The binder covered a surface made mostly of strands and their connecting loops, where hydrophobic patches lay between charged side chains and accessible backbone. This surface belonged to an SMP-30/gluconolactonase/LRE family protein from Helicobacter, and the binder was a 67-residue miniprotein. All structures and outcomes here were computed, not measured.

Target sequence: MCVLIRHLLKPPNGLALSPDEKTLYVADSQKAYNTDDPTLHAHIIAYTLDKDNNLSQERIFATFKEGFPDGIKVDSKGNVWSSGKNGILVFSPDGTLLGEIIVGNVVGNLAFGVNEANKPVLYITVNTELLRIDLPE

Starting design: MEEIYNLTQSSFLEIIKKNGIKEPLTIYDEAIYYYLEENELIILIVEYKYDGKSFSYKILKEKKIKV

The predicted pose of the binder on its target:
């Protein structure tokens, strides 16, 4: 089954693999092949990867009531971190919204890292700036 | 020539270079490519390091997905 990725006119805004590499998450920010429908929302789509790296089981992982996903990353616990309109949204592996980090601006991309003391951080892009958020250990 | 896409994430290196970040940093990023003619999606997981003087990066992982 080759679906969203294979038929895109443009590359998706973000993709990420689960830690066990059995799930691929895809930002679907093109609400819309139907731009006349104001009820359409952006989504994060999930696919199952089999042992031969074939995609299956396309499903909506998360729906964005406002804004859209751009950058997506998955932490070592399998939580899905997505950029959004006002900050960063964090979802559990089952799609439950766990919380939001309010930045007060549109976040483009995000990535995990460590600071000089080897402590966990999140790097994000806002406009042309790179910002750092300290994370709990 | 194959089209290779690194989504908006490719801007990390350029923002770091442009803004002159002074502190050391390490970023683990996913860079995504695909080959339209071969129906494969290539995902790279990349480590970017800046030690205050120079950049280094390396590919930590590559996964090829049939699409």
């Amino acid at each position: 089954m080759c679906v969203l990725i294979r038929h895109l006119l443009k590359p998706p805004n973000g993709l990420a693999l689960s830690p066990d590499e059995k799930t691929l998450y895809v930002a679907d920010s093109q609400k819309a092949y139907n731009t006349d429908d104001p009820t359409l929302h952006a989504h994060i789509i999930a696919y199952t990867l089999d042992k031969d790296n074939n995609l299956s089981q396309e499903r909506i992982f998360a729906t964005f009531k406002e804004g859209f996903p751009d950058g997506i990353k998955v932490d070592s616990k399998g939580n899905v971190w997505s950029s959004g309109k006002n900050g960063i949204l964090v979802f559990s592996p089952d799609g439950t919204l766990l919380g939001e980090i309010i930045v007060g601006n549109v976040v483009g991309n995000l990535a995990f890292g460590v600071n000089e003391a080897n402590k966990p951080v999140l790097y994000i892009t806002v406009n042309t700036e790179l910002l750092r958020i300290d994370l709990p250990e | 020539m194959e089209e290779i896409y690194n989504l908006t994430q490719s801007s990390f290196l350029e923002i770091i270079k442009k803004n002159g970040i002074k502190e050391p940093l390490t970023i683990y990023d996913e860079a995504i490519y695909y080959y339209l003619e071969e129906n494969e999606l290539i995902i790279l997981i990349v480590e970017y390091k800046y030690d205050g003087k120079s950049f280094s990066y390396k590919i930590l992982k590559e996964k090829k997905i049939k699409v």

In the starting model, the binder's helix set F12 against target A111, Y123 and L130, among others. Its second strand paired with the backbone of target F112 and V114, while its fourth hydrogen-bonded to target N53. Each trial mutated the working design, meaning the best binder up to that point, and was compared with it.

In trial 1, the binder carrying Y5->L + D29->Q + N39->K + I65->Q was computed to bind far less favorably. It could not be placed reliably. The mutations removed the charge that paired with target K73, put a lysine near target R6, and brought a polar amide to target L24, L49 and L55. Any of these could have contributed.

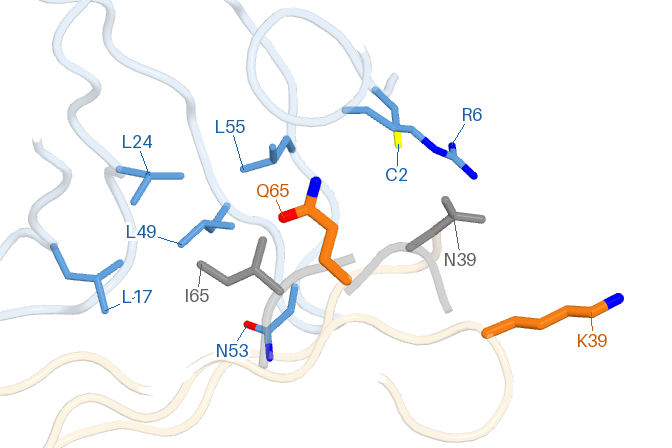
I65->Q and N39->K laid onto the earlier pose near target R6, L24, L49 and L55, with old side chains gray, new ones orange and target residues blue. Each close-up shows one of several predicted models, with close polar atoms joined by dashes; only those that persist from model to model count as bonds in the text.

For trial 2, I27->N + D29->G + K64->T + I65->W, the predicted direction of binding was sharply downward, with no dependable pose. Binder I27 had rested on target Y123, a contact for which asparagine seemed poorly suited. Glycine could not keep the salt bridge to target K73, and tryptophan may have crowded the leucine patch.

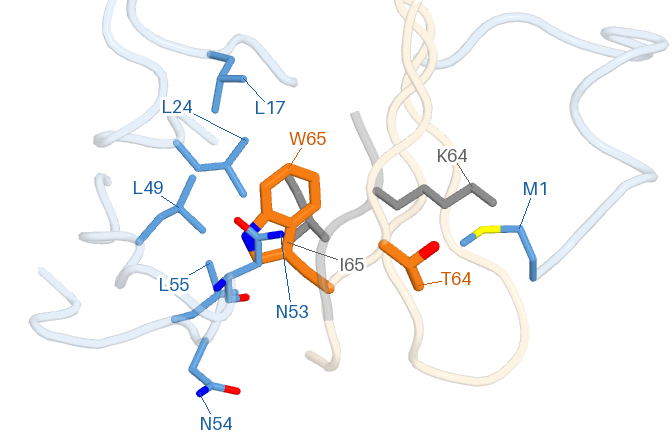
I65->W and K64->T with target L24, L49, N53 and L55.

Under L7->W + S11->Q + D29->E + K61->H, in trial 3, the interface was predicted to become much weaker. Binder D29 and K61 had formed salt bridges with target K73 and E21, respectively. A longer acid and a largely neutral histidine might have disturbed both, but the variant's placement was too uncertain to tell.

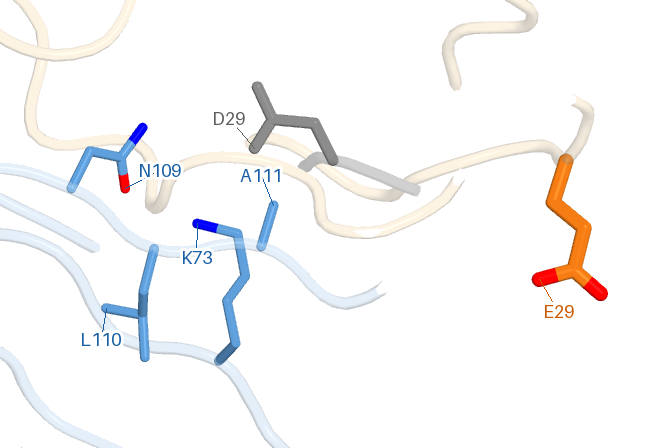
D29->E laid onto the earlier pose beside target K73, N109 and A111.

With L25->I + I45->F, in trial 4, predicted binding stayed about the same. Binder I25 lay against target Y123 as leucine had, and F45 reached target L17 from a third-strand position that had lacked a steady contact. The added contact brought no evident gain, and the starting design was retained.

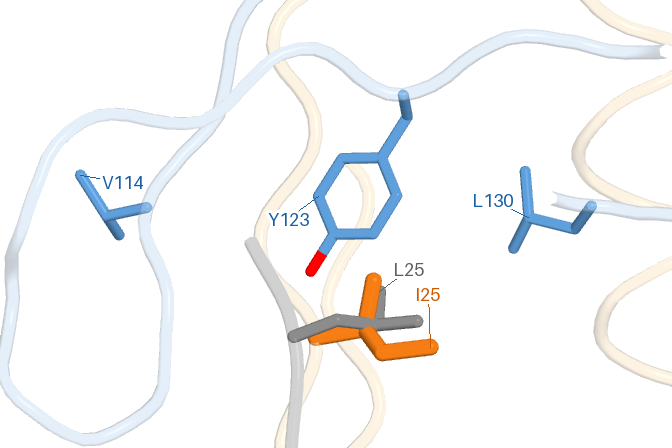
L25->I with target V114, Y123 and L130.

The trial 5 binder, carrying S11->N + E30->Y, bound far less favorably in the computation. Loop residue S11 had only grazed target T125, while E30, on the binder's second strand, had met target A16 and K73. Without a credible pose, the loss could not be assigned to either mutation.

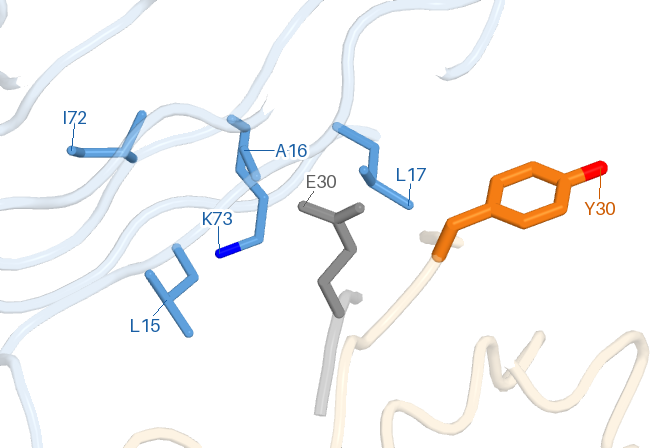
E30->Y laid onto the earlier pose near target A16, L17 and K73.

Trial 6, E23->V + L25->V + K66->Y + V67->I, sent predicted binding steeply downward and left the binding geometry unresolved. Valine may have been too short to preserve the contact of binder L25 with target Y123. However, the binder's terminal K66 and V67, which had met target N53 and R6, changed as well.

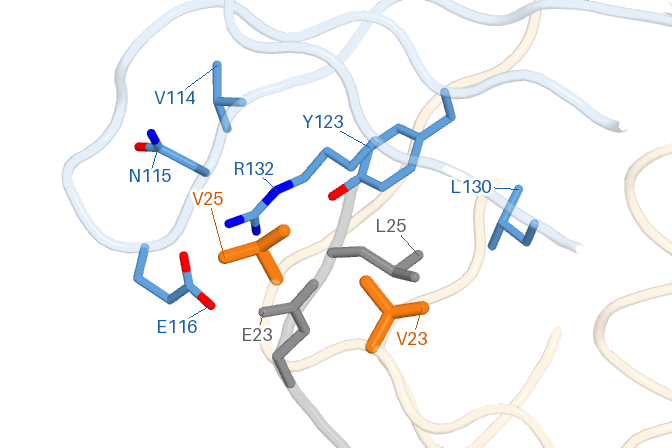
L25->V and E23->V with target V114, E116, Y123 and L130.

Under trial 7's T26->L + Y28->V + N39->L + K66->Q, the modelled interface became far weaker, and no trustworthy complex emerged. Binder T26, Y28 and K66 had paired with the backbone of target V114, F112 and N53. New side chains can disturb such pairing indirectly, and leucine could not reproduce the side-chain hydrogen bonding of binder N39, which had engaged target R6.

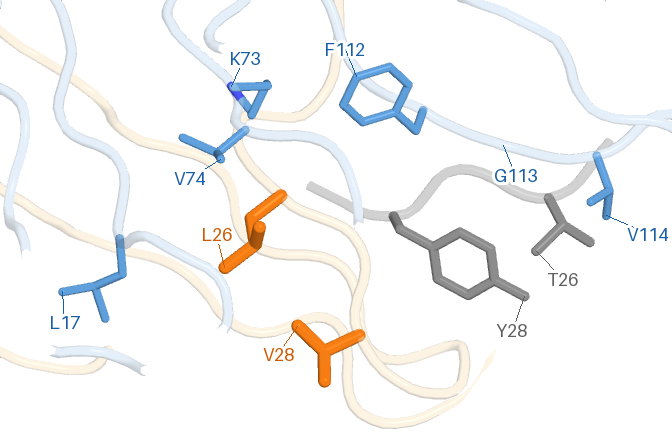
T26->L and Y28->V laid onto the earlier pose along target F112, G113 and V114.

With L25->I + E30->Y + L36->K + I45->F, in trial 8, predicted binding rose greatly, and this variant became the working design. Binder Y30 kept the contacts with target A16 and K73 and added a hydrogen bond to the backbone of target L17. Binder I25 stayed on target Y123, K36 and F45 made no steady contact, and S11 gained a hydrogen bond to target N109. Because L25->I + I45->F had been neutral, tyrosine was the likeliest contributor, its ring supplying surface and its hydroxyl a polar bond. Yet the same tyrosine had fared badly alongside S11->N, so context evidently mattered, and a role for binder K36 remained possible.

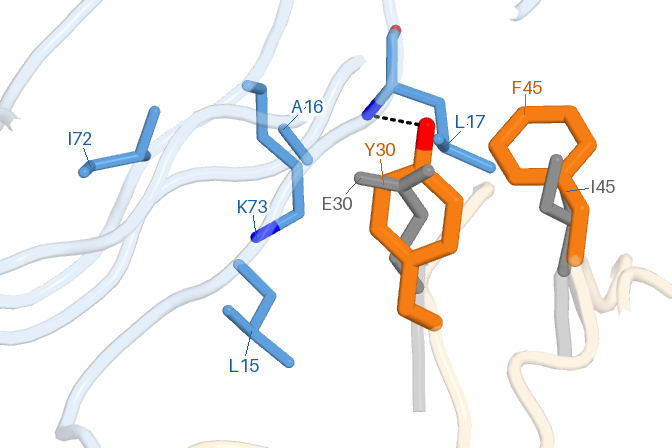
E30->Y and I45->F with target L15, A16, L17 and K73.

In trial 9, the binder carrying Y28->F + K63->P was computed to bind much less favorably and had no settled placement. Binder K63 had touched target L17, formed a salt bridge with E21 and hydrogen-bonded to N53. Proline lacks that reach and charge and may have distorted the strand, although the loss of binder Y28's hydroxyl was not tested separately.

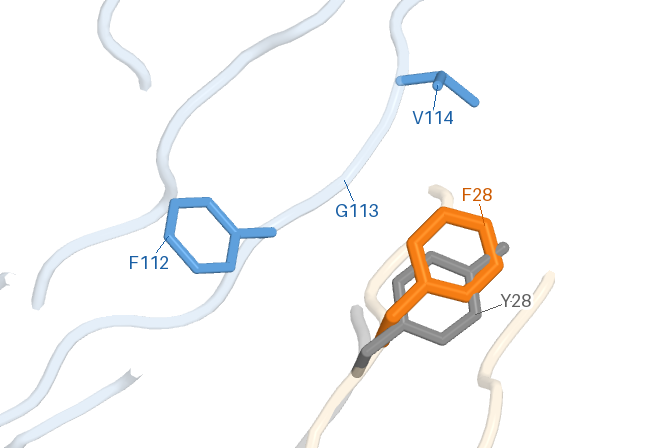
Y28->F with target F112, G113 and V114.

For trial 10, Y30->E + K61->V, the computed direction was strongly downward. Binder E30 touched target K73 but lost target A16 and the hydrogen bond to L17. Binder V61 and F45 both gained contact with target L17, while binder I43 lost it. The result was consistent with a useful tyrosine, without isolating it.

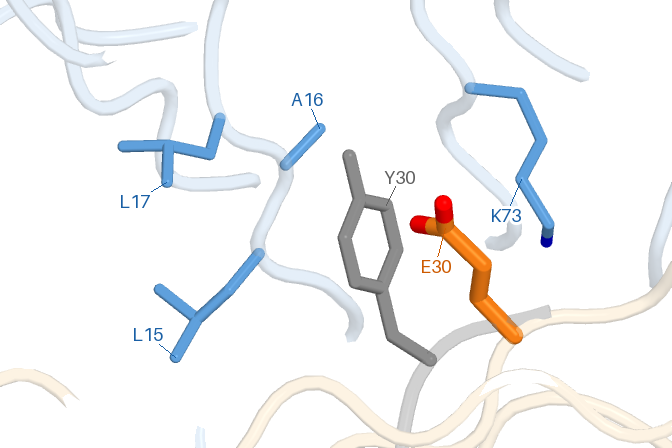
Y30->E with target A16, L17 and K73.

Under F12->W + I27->V, in trial 11, the interface was predicted to become stronger, and both mutations entered the working design. On the binder's helix, W12 kept target A111, Y123 and L130 but gave up N109, L110, I124 and T125. Binder V27 still met target Y123. In the binder's loop, L7 gained target L8, and Q9 gained target N109 and a hydrogen bond to D70, although S11 lost its bond to target N109. A larger ring paired with a smaller strand residue may have shifted the fit in the loop's favor.

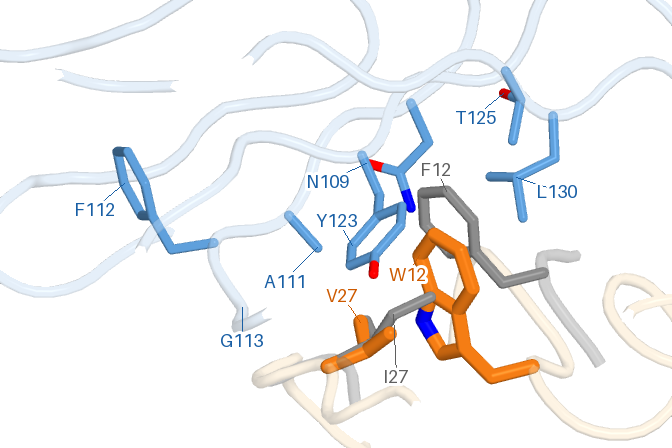
F12->W and I27->V with target A111, Y123 and L130.

The trial 12 binder, carrying L7->G + Y34->A + K63->I + I65->Y, bound far less favorably in the model and could not be positioned with confidence. Binder L7 and Y34 had both covered target L8, and both were truncated. Isoleucine could not form the salt bridge to target E21, and tyrosine may have fitted the leucine patch poorly.

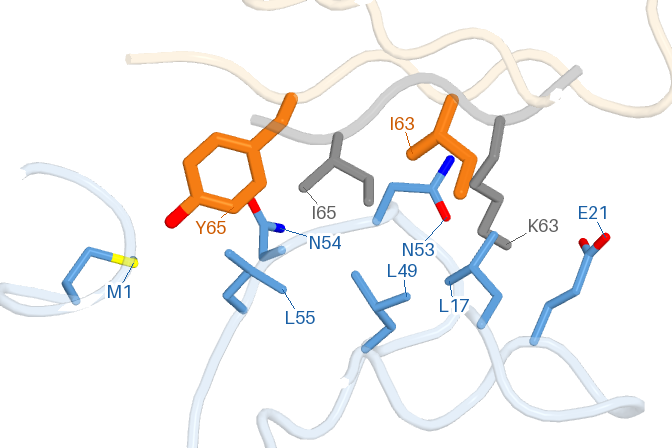
K63->I and I65->Y laid onto the earlier pose near target E21, L49, N53 and L55.

Trial 13, L7->V + L41->R, moved predicted binding far downward. Binder V7 met target N13 instead of L8 and P11, and binder Q9 and S10 lost their hydrogen bonds to target D70 and N109, suggesting a displaced loop. Binder R41 only brushed target I5 and L9, hydrophobic neighbors unlikely to satisfy its charge.

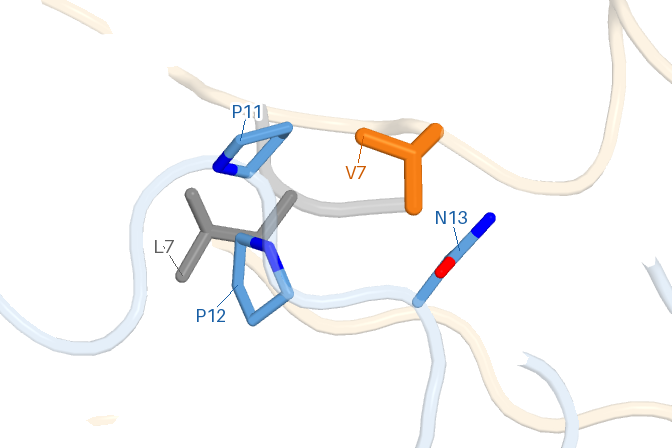
L7->V near target P11, P12 and N13, with the old binder laid onto the new pose.

Under trial 14's L7->E + I21->M + T26->I + D29->Y, the computed interface became much weaker. Binder E7 took over D29's salt bridge to target K73 and hydrogen bond to N109, but left target L8 and P11, and the same two loop hydrogen bonds disappeared. Binder M21 lost target L130, whereas I26 preserved the pairing with target V114. Relocating the salt bridge apparently did not offset these losses.

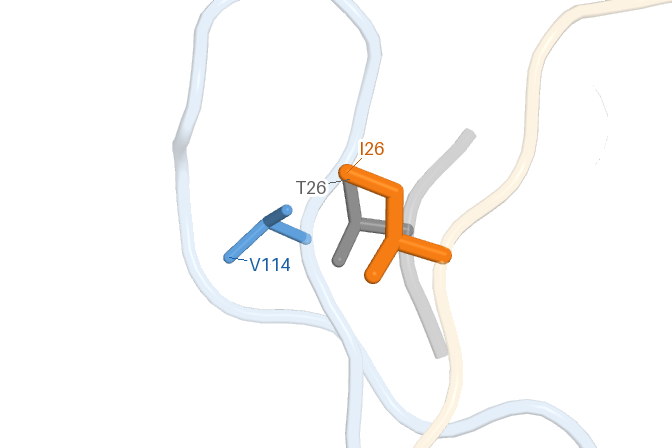
T26->I with target V114.

With I21->V + I65->R, in trial 15, predicted binding fell steeply, and no reliable pose remained. Placing a charge among target L24, L49 and L55 was a plausible cause, though shortening binder I21, which had touched target L130, may also have mattered.

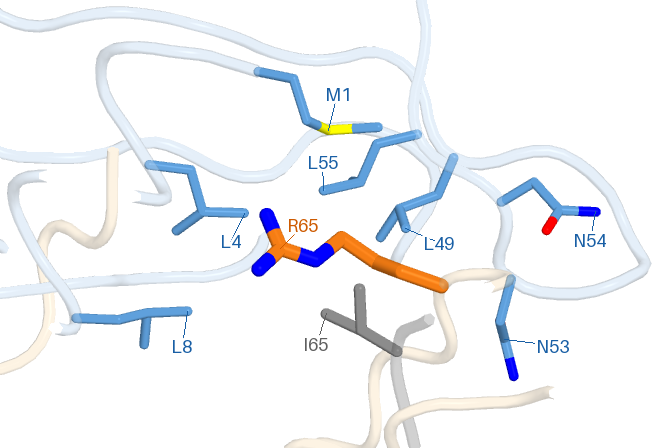
I65->R laid onto the earlier pose near target L49, N53 and L55.

In trial 16, the binder carrying I25->L + Y30->E was computed to bind far less favorably. Binder L25 kept target Y123. Binder E30 formed a salt bridge with target K73 but again lost A16 and the L17 backbone, and neighboring binder D29 lost its hydrogen bond to target N109. Together with trial 10, this suggested that a complementary charge could not replace the tyrosine.

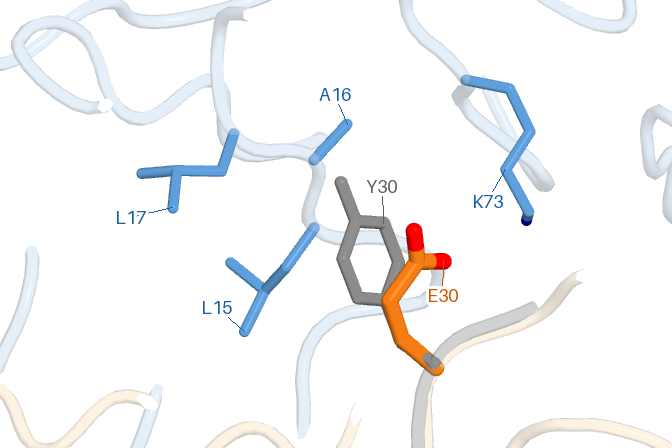
Y30->E beside target L15, A16, L17 and K73.

The best design came from trial 11. It carried F12->W + L25->I + I27->V + E30->Y + L36->K + I45->F, had a confidently modelled interface, and was predicted to bind far better than the start.

Final design: MEEIYNLTQSSWLEIIKKNGIKEPITVYDYAIYYYKEENELIILFVEYKYDGKSFSYKILKEKKIKV

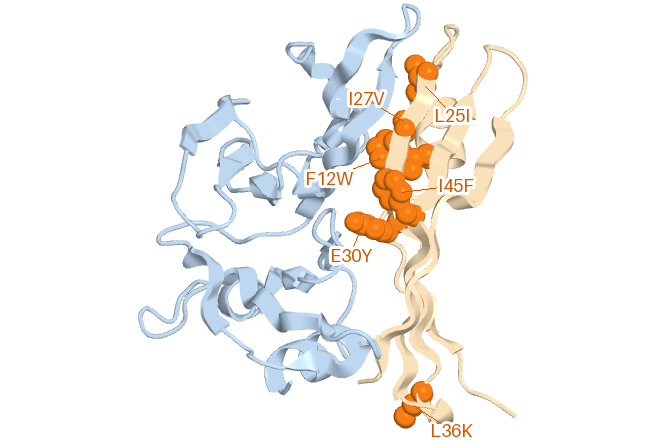
The whole final complex, with the target pale blue, the binder pale orange and side chains that differ from the start as orange spheres.

Overall, the predictions favored a binder with an aromatic residue at position 12 and aliphatic residues at 15, 21, 25 and 27 covering target Y123 and L130, with W12 and V27 succeeding as a pair. Backbone pairing ran through binder positions 24, 26, 28 and 66. Tyrosine was preferred at binder position 30 in the improved designs, where it reached the backbone of target L17. The favored binder also kept D29 opposite target K73, K61 and K63 opposite target E21, I65 on the target's leucine patch, and L7 beside its hydrogen-bonding Q9 and S10.

The predictions disfavored variants with polar, charged or aromatic residues at binder position 65, replacements of L7, D29 or K63, or a return to glutamate at 30. Every trial combined mutations, so these preferences remained inferences from recurring patterns.